# Editing a minibinder against sporulation lipoprotein YhcN/YlaJ

The target is the sporulation lipoprotein YhcN/YlaJ from Bacillaceae.

Target sequence: MLIGCGTDTGQGTSDNPNNVELTKISTQRKDTDQQLANKAKDILKKKESVSGVNAVNTSKKLVIAVDVPQHERFKMAETRKKLRKEMKKKFSQVDVELSTDQKIILELEKLEEKLQKGSIKKKDLEKQVEDIIKLSKEQT

Starting binder: LSVDSLSRPQFDFYYYFLTGQLRQEVRRALRRGASEAELRRILERFRRRQQAAGLPTEFLTPRMVRRMVRQLQ

Backbone model:
Amino acid sequence: MLIGCGTDTGQGTSDNPNNVELTKISTQRKDTDQQLANKAKDILKKKESVSGVNAVNTSKKLVIAVDVPQHERFKMAETRKKLRKEMKKKFSQVDVELSTDQKIILELEKLEEKLQKGSIKKKDLEKQVEDIIKLSKEQT
Amino acid sequence: LSVDSLSRPQFDFYYYFLTGQLRQEVRRALRRGASEAELRRILERFRRRQQAAGLPTEFLTPRMVRRMVRQLQ
């Protein structure tokens, strides 16, 4: 077991196998500030049923994707519902969307990378967040 | 094969199919005491095989392997 200083950087890859890996985002751009997403990551990383968290926010929306371990997939719908309710309550100032879909995890990872590189402007961030939310609500 | 061209059920099928296979390779490597560098090489060879077979590989990332390692330990 590796227990380091943990997530003391804004960009977290961790080789600490007992901690949930998350990437906190610090952006040079004030208009794409990610403090809400980072706070959500801190709360969710402590949940027993969570093995990964991705999150991005705009001024009005917070989109979250949670990776639920394979051995807990039988209660995934219950876990998703419980976490979504909690996040909506804790972040009542914004519209919260929470997904457990691996496709949404992938899309948030790509968007987080753009934010870390500083390669996305406020308007484009808002568009991509809306696109991800739309994707999260699609059926087959 | 682009993941953006897949329906959600198709994405899920390939995701779990491929990560399930990779997970077995990673489990075997961990039992051998594989280093992080060895795990990275396993990932890259696996990715290339699936790409050559025309399968989607965008989600086969070092981050996903790190999640697998945590889950297997």

Every structure and outcome here is predicted; none comes from measurement.

## Design 1

Problem: Is R23M/R67I/R70Q likely to reinforce the predicted interaction with the target?

Solution: No, it likely undermines it. In the binder's third helix, R67 forms salt bridges with target D67 and E109, and R70 with target E21. The replacements merely rest against target E21 and N19, respectively, so lost charge pairing is a plausible cause. R23M removes only a glancing contact. The starting binder remains the running best.

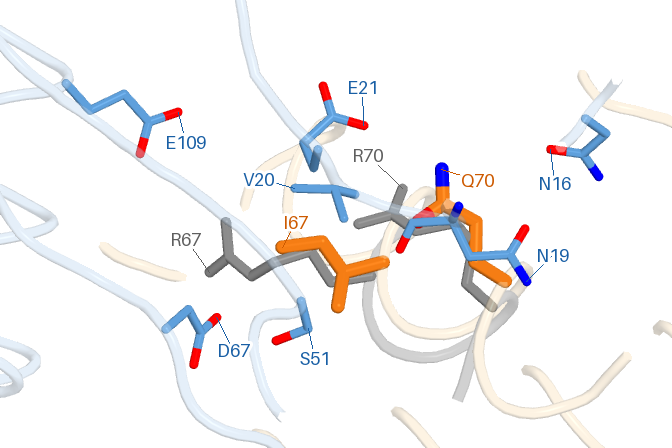
R70Q and R67I near target N19, E21, D67 and E109, with old side chains gray, new ones orange and target residues blue. Dashes in these pictures mark polar contacts in a single prediction; only those that persist from model to model count as bonds in the text.

## Design 2

Problem: For predicted binding, is F11L/Y15F/E58R an improvement or a regression over the running best?

Solution: A large regression, with no reliable placement on the target. In the first helix, F11 lies against target Q102, K103 and L106, and Y15 hydrogen-bonds to Q102. Loop residue E58 pairs with target K110. The edits shrink the first side chain, remove the second's hydroxyl and reverse the third's charge; any could be responsible.

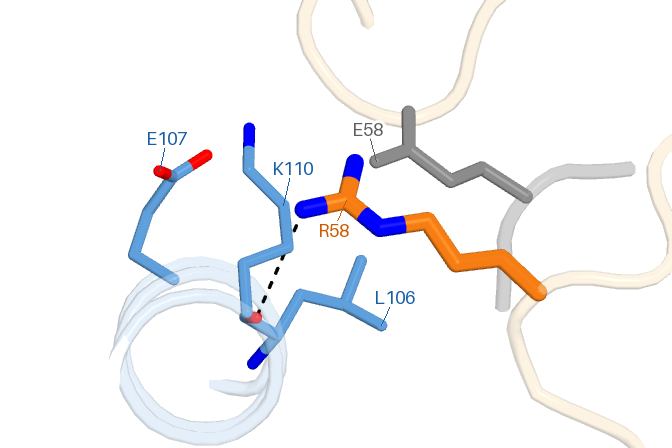
E58R beside target L106, E107 and K110.

## Design 3

Problem: Is D12Q/V65F predicted to bind less well than the running best?

Solution: No, comparable binding is predicted. Neither position, in the first and third helices, contacts the target steadily before or after. Elsewhere, binder T61 gains a hydrogen bond to target E109 while binder R66 loses its salt bridge to target E21, perhaps an even trade. The edits are not kept.

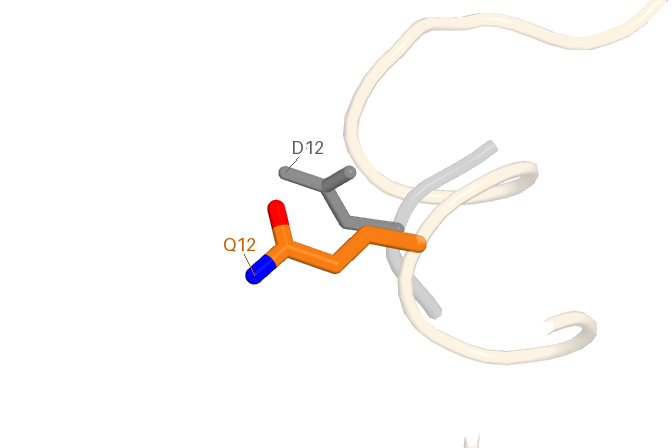
D12Q, with no target residue close enough to draw.

## Design 4

Problem: Is L1Q/R66E likely to strengthen the modelled interaction?

Solution: Yes, it likely does, and this becomes the running best. Position 1 stays free of the target, and R66E gives up the third helix's salt bridge from that position to target E21. Meanwhile binder R8 settles against target T140, binder R67 against target D67, and binder Q71 hydrogen-bonds to target S51. The gain may come from this adjusted fit, though neither edit can be credited alone.

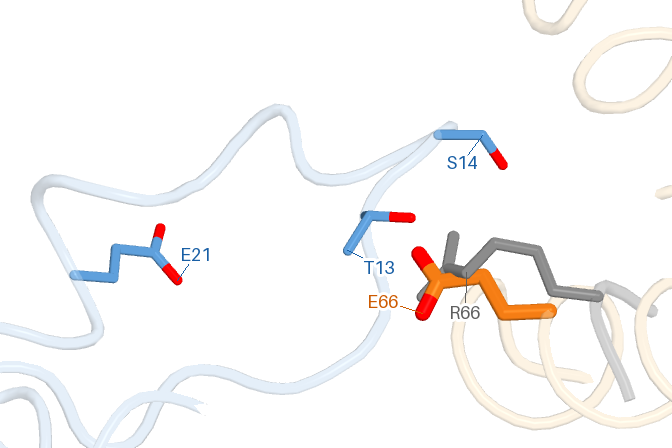
R66E near target T13, S14 and E21.

## Design 5

Problem: Does D12Q/Q71R improve on the running best's predicted binding, or regress?

Solution: It regresses sharply. Near the binder's C-terminus, Q71 hydrogen-bonds to target S51, whereas arginine only grazes target S51 and P69. Binder R67 also loses its packing against target D67. D12Q removes a negative charge near target D101, which should be welcome, so a poorer fit of the third helix may be the cause.

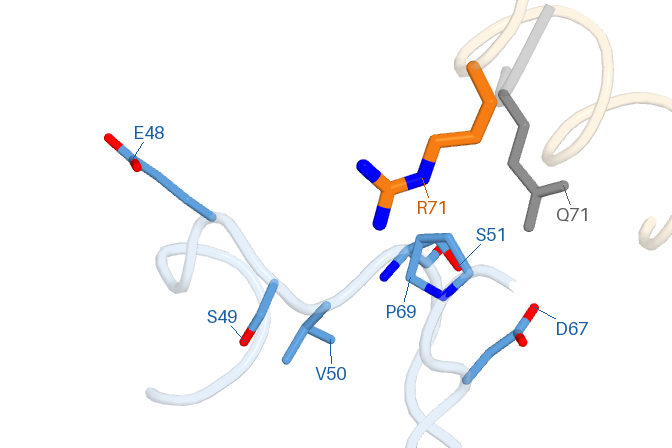
Q71R near target S51, D67 and P69.

## Design 6

Problem: Is V3L/Y15K expected to bind less well than the running best?

Solution: Yes, far weaker binding is expected, and no dependable complex emerges. V3, in the opening loop, only brushes target K103 and L106, while Y15 both packs against and hydrogen-bonds to target Q102. Flexible, charged lysine is a poor substitute for that ring, making Y15K the likelier, though unproven, cause.

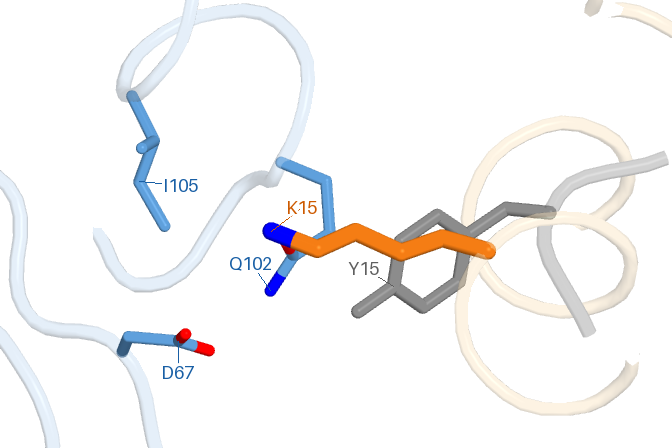
Y15K near target D67, Q102 and I105.

## Design 7

Problem: Is the predicted interaction likely to be reinforced by V3Y/R63N?

Solution: No, it is likely much undermined. Tyrosine 3 does reach further than valine, covering target K103 and L106 and hydrogen-bonding to E107 and K110. But binder E58 loses its packing on L106. In the third helix, R63N gives up a salt bridge to target E112 and most contact with target E109. These losses apparently outweigh the new contacts.

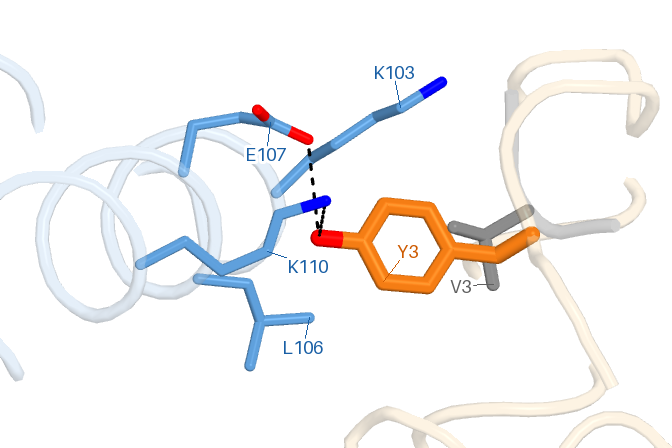
V3Y beside target K103, L106, E107 and K110.

## Design 8

Problem: Is D12Q/F17V/Q24R a predicted improvement or regression over the running best?

Solution: A large regression. Positions 17 and 24 have no steady target contact in either form, and binder Q12 only skims target Q102. Yet binder Y15 loses its hydrogen bond to Q102, and binder F59 leaves target L106. The edits may disturb how the first helix sits, but their own contacts do not explain the drop.

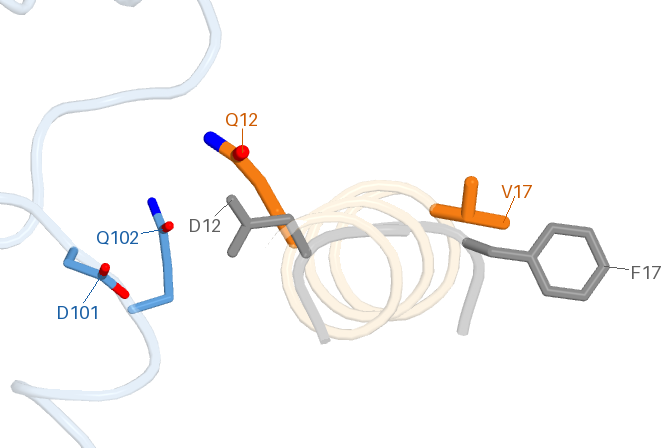
D12Q and F17V, shown with target D101 and Q102.

## Design 9

Problem: Is weaker binding predicted for Y16E/F59W/Q71A than for the running best?

Solution: Yes, much weaker binding is predicted. Y16E trades light contact with target Q70 and Q102 for a salt bridge to target R73. However, the bulkier tryptophan at loop position 59 hardly reaches target L106, where phenylalanine packed, and alanine 71 cannot hydrogen-bond to target S51. Binder R8, E58 and R67 also lose packing. The new charge pair seemingly cannot offset this widespread loosening.

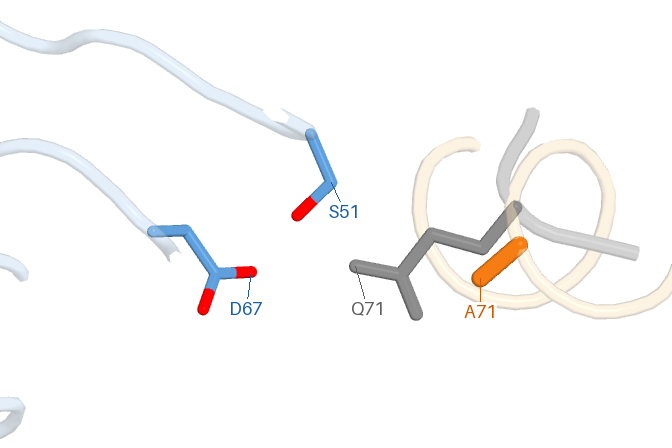
Q71A near target S51 and D67.

## Design 10

Problem: Is V3Q/Y16H/E36K likely to reinforce the computed interaction?

Solution: No, it likely weakens it greatly, leaving the modelled geometry uncertain. Binder V3 and Y16 touch the target only lightly, and E36, in the second helix, has no steady contact. So little is directly at stake that the contacts do not account for the result.

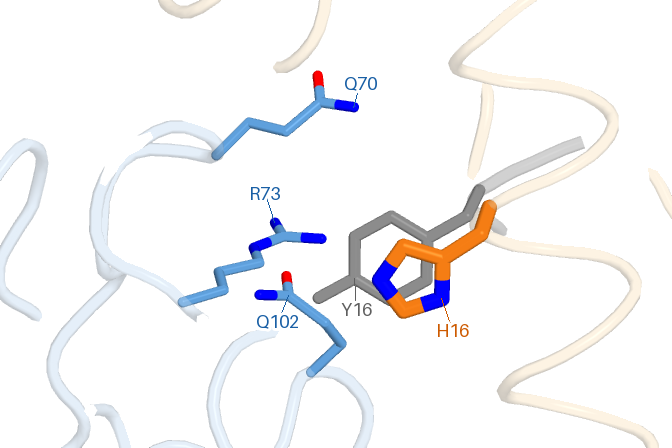
Y16H near target Q70, R73 and Q102.

## Design 11

Problem: In predicted binding, is Q50A/V65F/Q71R an improvement or a regression over the running best?

Solution: An improvement, and the new running best. Binder positions 50 and 65 stay off the target. Arginine 71 replaces glutamine's hydrogen bond to target S51 with packing against S51 and P69. Binder T61 and R67 gain contact with target E109 and G52, although binder F59 leaves target L106. Q71R accompanied a steep loss in design 5, and V65F no change in design 3, so the benefit appears to depend on the combination.

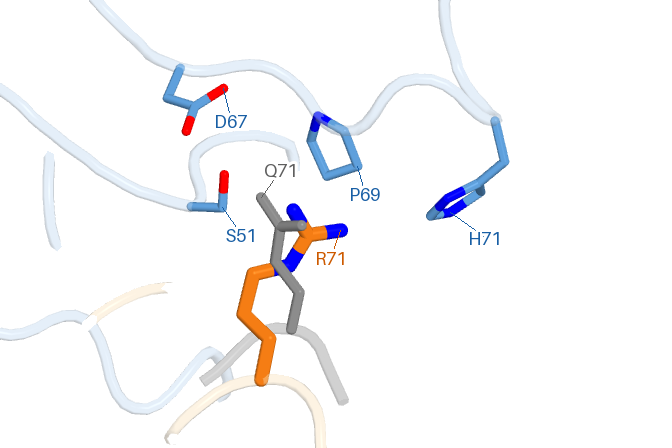
Q71R beside target S51, D67, P69 and H71.

## Design 12

Problem: Would V3D/R8K/F11V be expected to bind less well than the running best?

Solution: Yes, it is expected to bind far less well, with no credible docked arrangement. In the first helix, R8 forms salt bridges with target D101 and E138 and hydrogen-bonds to the backbone of target L135. Lysine keeps the charge but lacks the broad guanidinium group that can serve several partners. Valine offers much less surface than F11, and V3D adds charge beside target L106. Their separate effects are unknown.

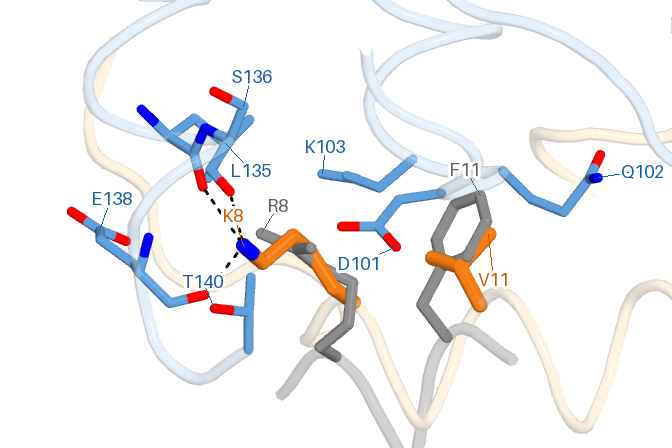
R8K and F11V near target D101, Q102, K103, L135 and E138.

## Design 13

Problem: Is the predicted interaction likely to be strengthened by Y16Q/R63L/R67W?

Solution: No, it is likely severely weakened, and the binder cannot be placed with confidence. In the running best, Y16 rests on target Q70 and Q102, R63 on target E109, and R67 pairs with target D67. Losing a ring and putting hydrophobic side chains opposite acidic residues could both contribute.

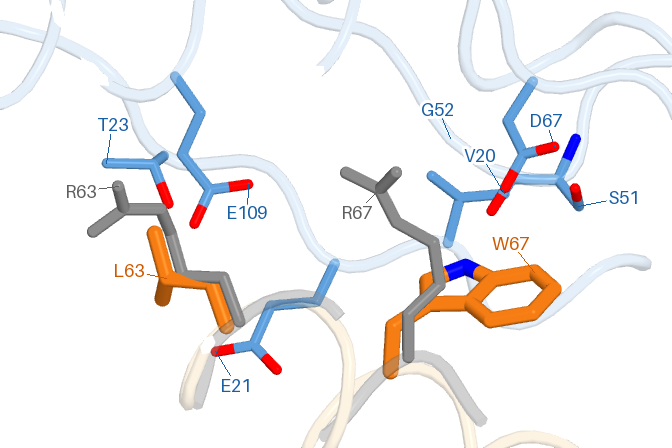
R67W and R63L, laid onto the earlier design's pose, near target E21, G52, D67 and E109.

## Design 14

Problem: Does R8S/E36P/T57V mark a predicted improvement or regression against the running best?

Solution: A large regression, without a trustworthy complex. Serine is too short and lacks the charge to replace binder R8 between target D101 and E138. Binder E36 and T57 have no steady target contacts, but proline could disrupt the second helix, so R8S need not be the only cause.

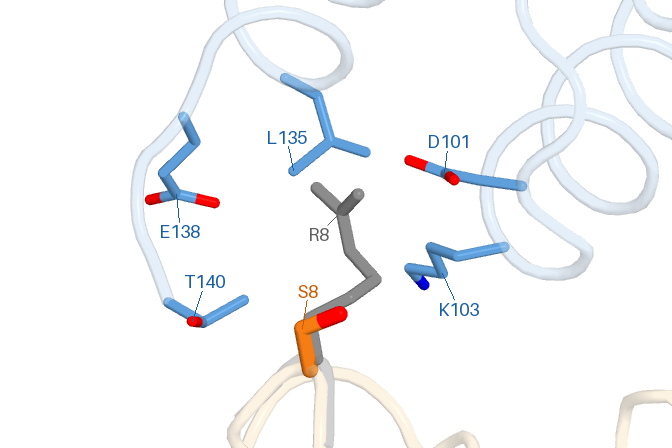
R8S, laid onto the earlier design's pose, near target D101, K103, L135, E138 and T140.

## Design 15

Problem: Is F11R/E58D/R63I predicted to bind less well than the running best?

Solution: Yes, far weaker binding is predicted, with no clear binding mode. F11R puts a positive charge where a ring lay against target K103 and L106. E58D shortens the side chain reaching target L106 and K110, and R63I removes a positive residue from target E109. Each is a plausible liability.

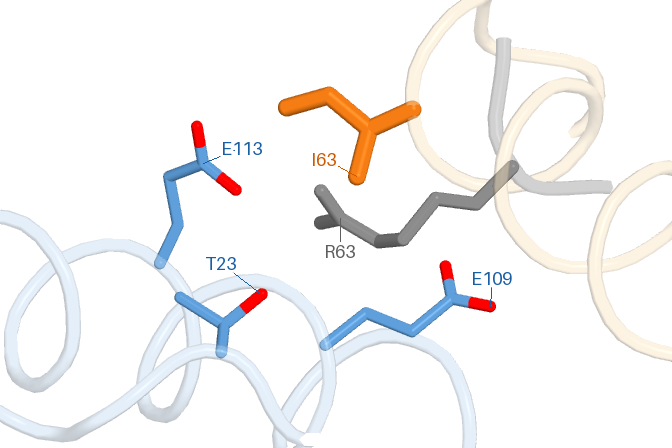
R63I near target T23, E109 and E113.

## Design 16

Problem: Is R67F/R70K likely to reinforce the predicted interaction?

Solution: No, it likely undermines it badly, and no convincing complex forms in the model. Phenylalanine cannot keep binder R67's salt bridge to target D67. Lysine preserves binder R70's charge but may not reproduce its hydrogen bond to the target N19 backbone or its packing on N19 and E21. As in design 1, the two arginines change together, so their roles cannot be separated.

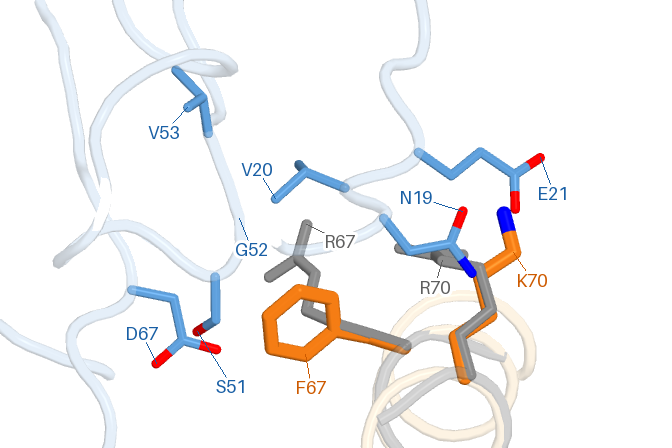
R67F and R70K, laid onto the earlier design's pose, near target N19, E21, G52 and D67.

## Design 17

Problem: For predicted binding, is P9H/E58Y an improvement or a regression over the running best?

Solution: A large regression, with the binder's position left unresolved. Tyrosine cannot form binder E58's salt bridge to target K110. P9 has no steady target contact here, but may help shape the start of the first helix beside R8. Either edit could matter.

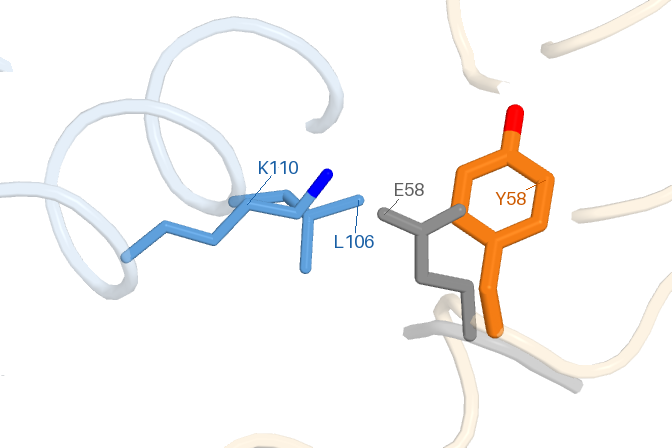
E58Y beside target L106 and K110.

## What this target wants from a binder

The overall best is design 11, carrying L1Q/Q50A/V65F/R66E/Q71R. It has a confidently modelled interface and is predicted to bind far better than the starting binder.

Final binder: QSVDSLSRPQFDFYYYFLTGQLRQEVRRALRRGASEAELRRILERFRRRAQAAGLPTEFLTPRMFERMVRRLQ

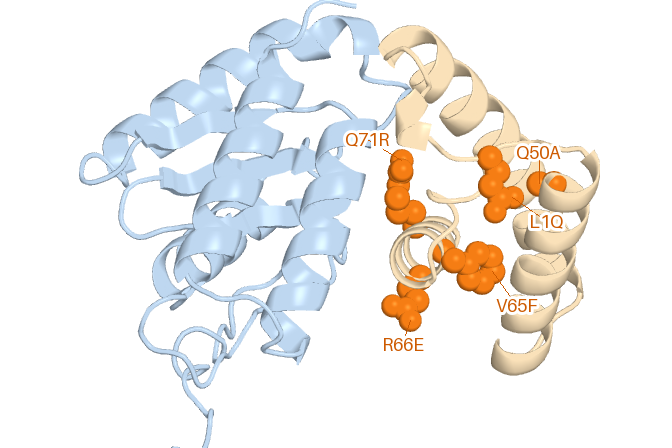
The final complex, with the target pale blue, the binder pale orange and side chains that differ from the start as orange spheres.

Because edits always came in groups, the needs of individual positions are inferences. In the first helix, the predictions favor arginine at 8 for target D101, E138 and the L135 backbone, phenylalanine at 11 against target Q102, K103 and L106, and tyrosines at 15 and 16 around target Q102. In the loop, they favor glutamate at 58, long enough to cover target L106 and pair with K110.

Along the third helix, they favor arginines: 63 at target E109, 67 at target D67, and 70 at target N19 and E21. Arginine 71 suits target S51 and P69 in the final combination, while position 66 can do without its salt bridge.

The predictions discourage shrinking the aromatic residues, making the interface arginines hydrophobic, or assuming that a like-charged substitute will do. They also discourage pursuing a new hydrogen bond or salt bridge at the expense of existing packing.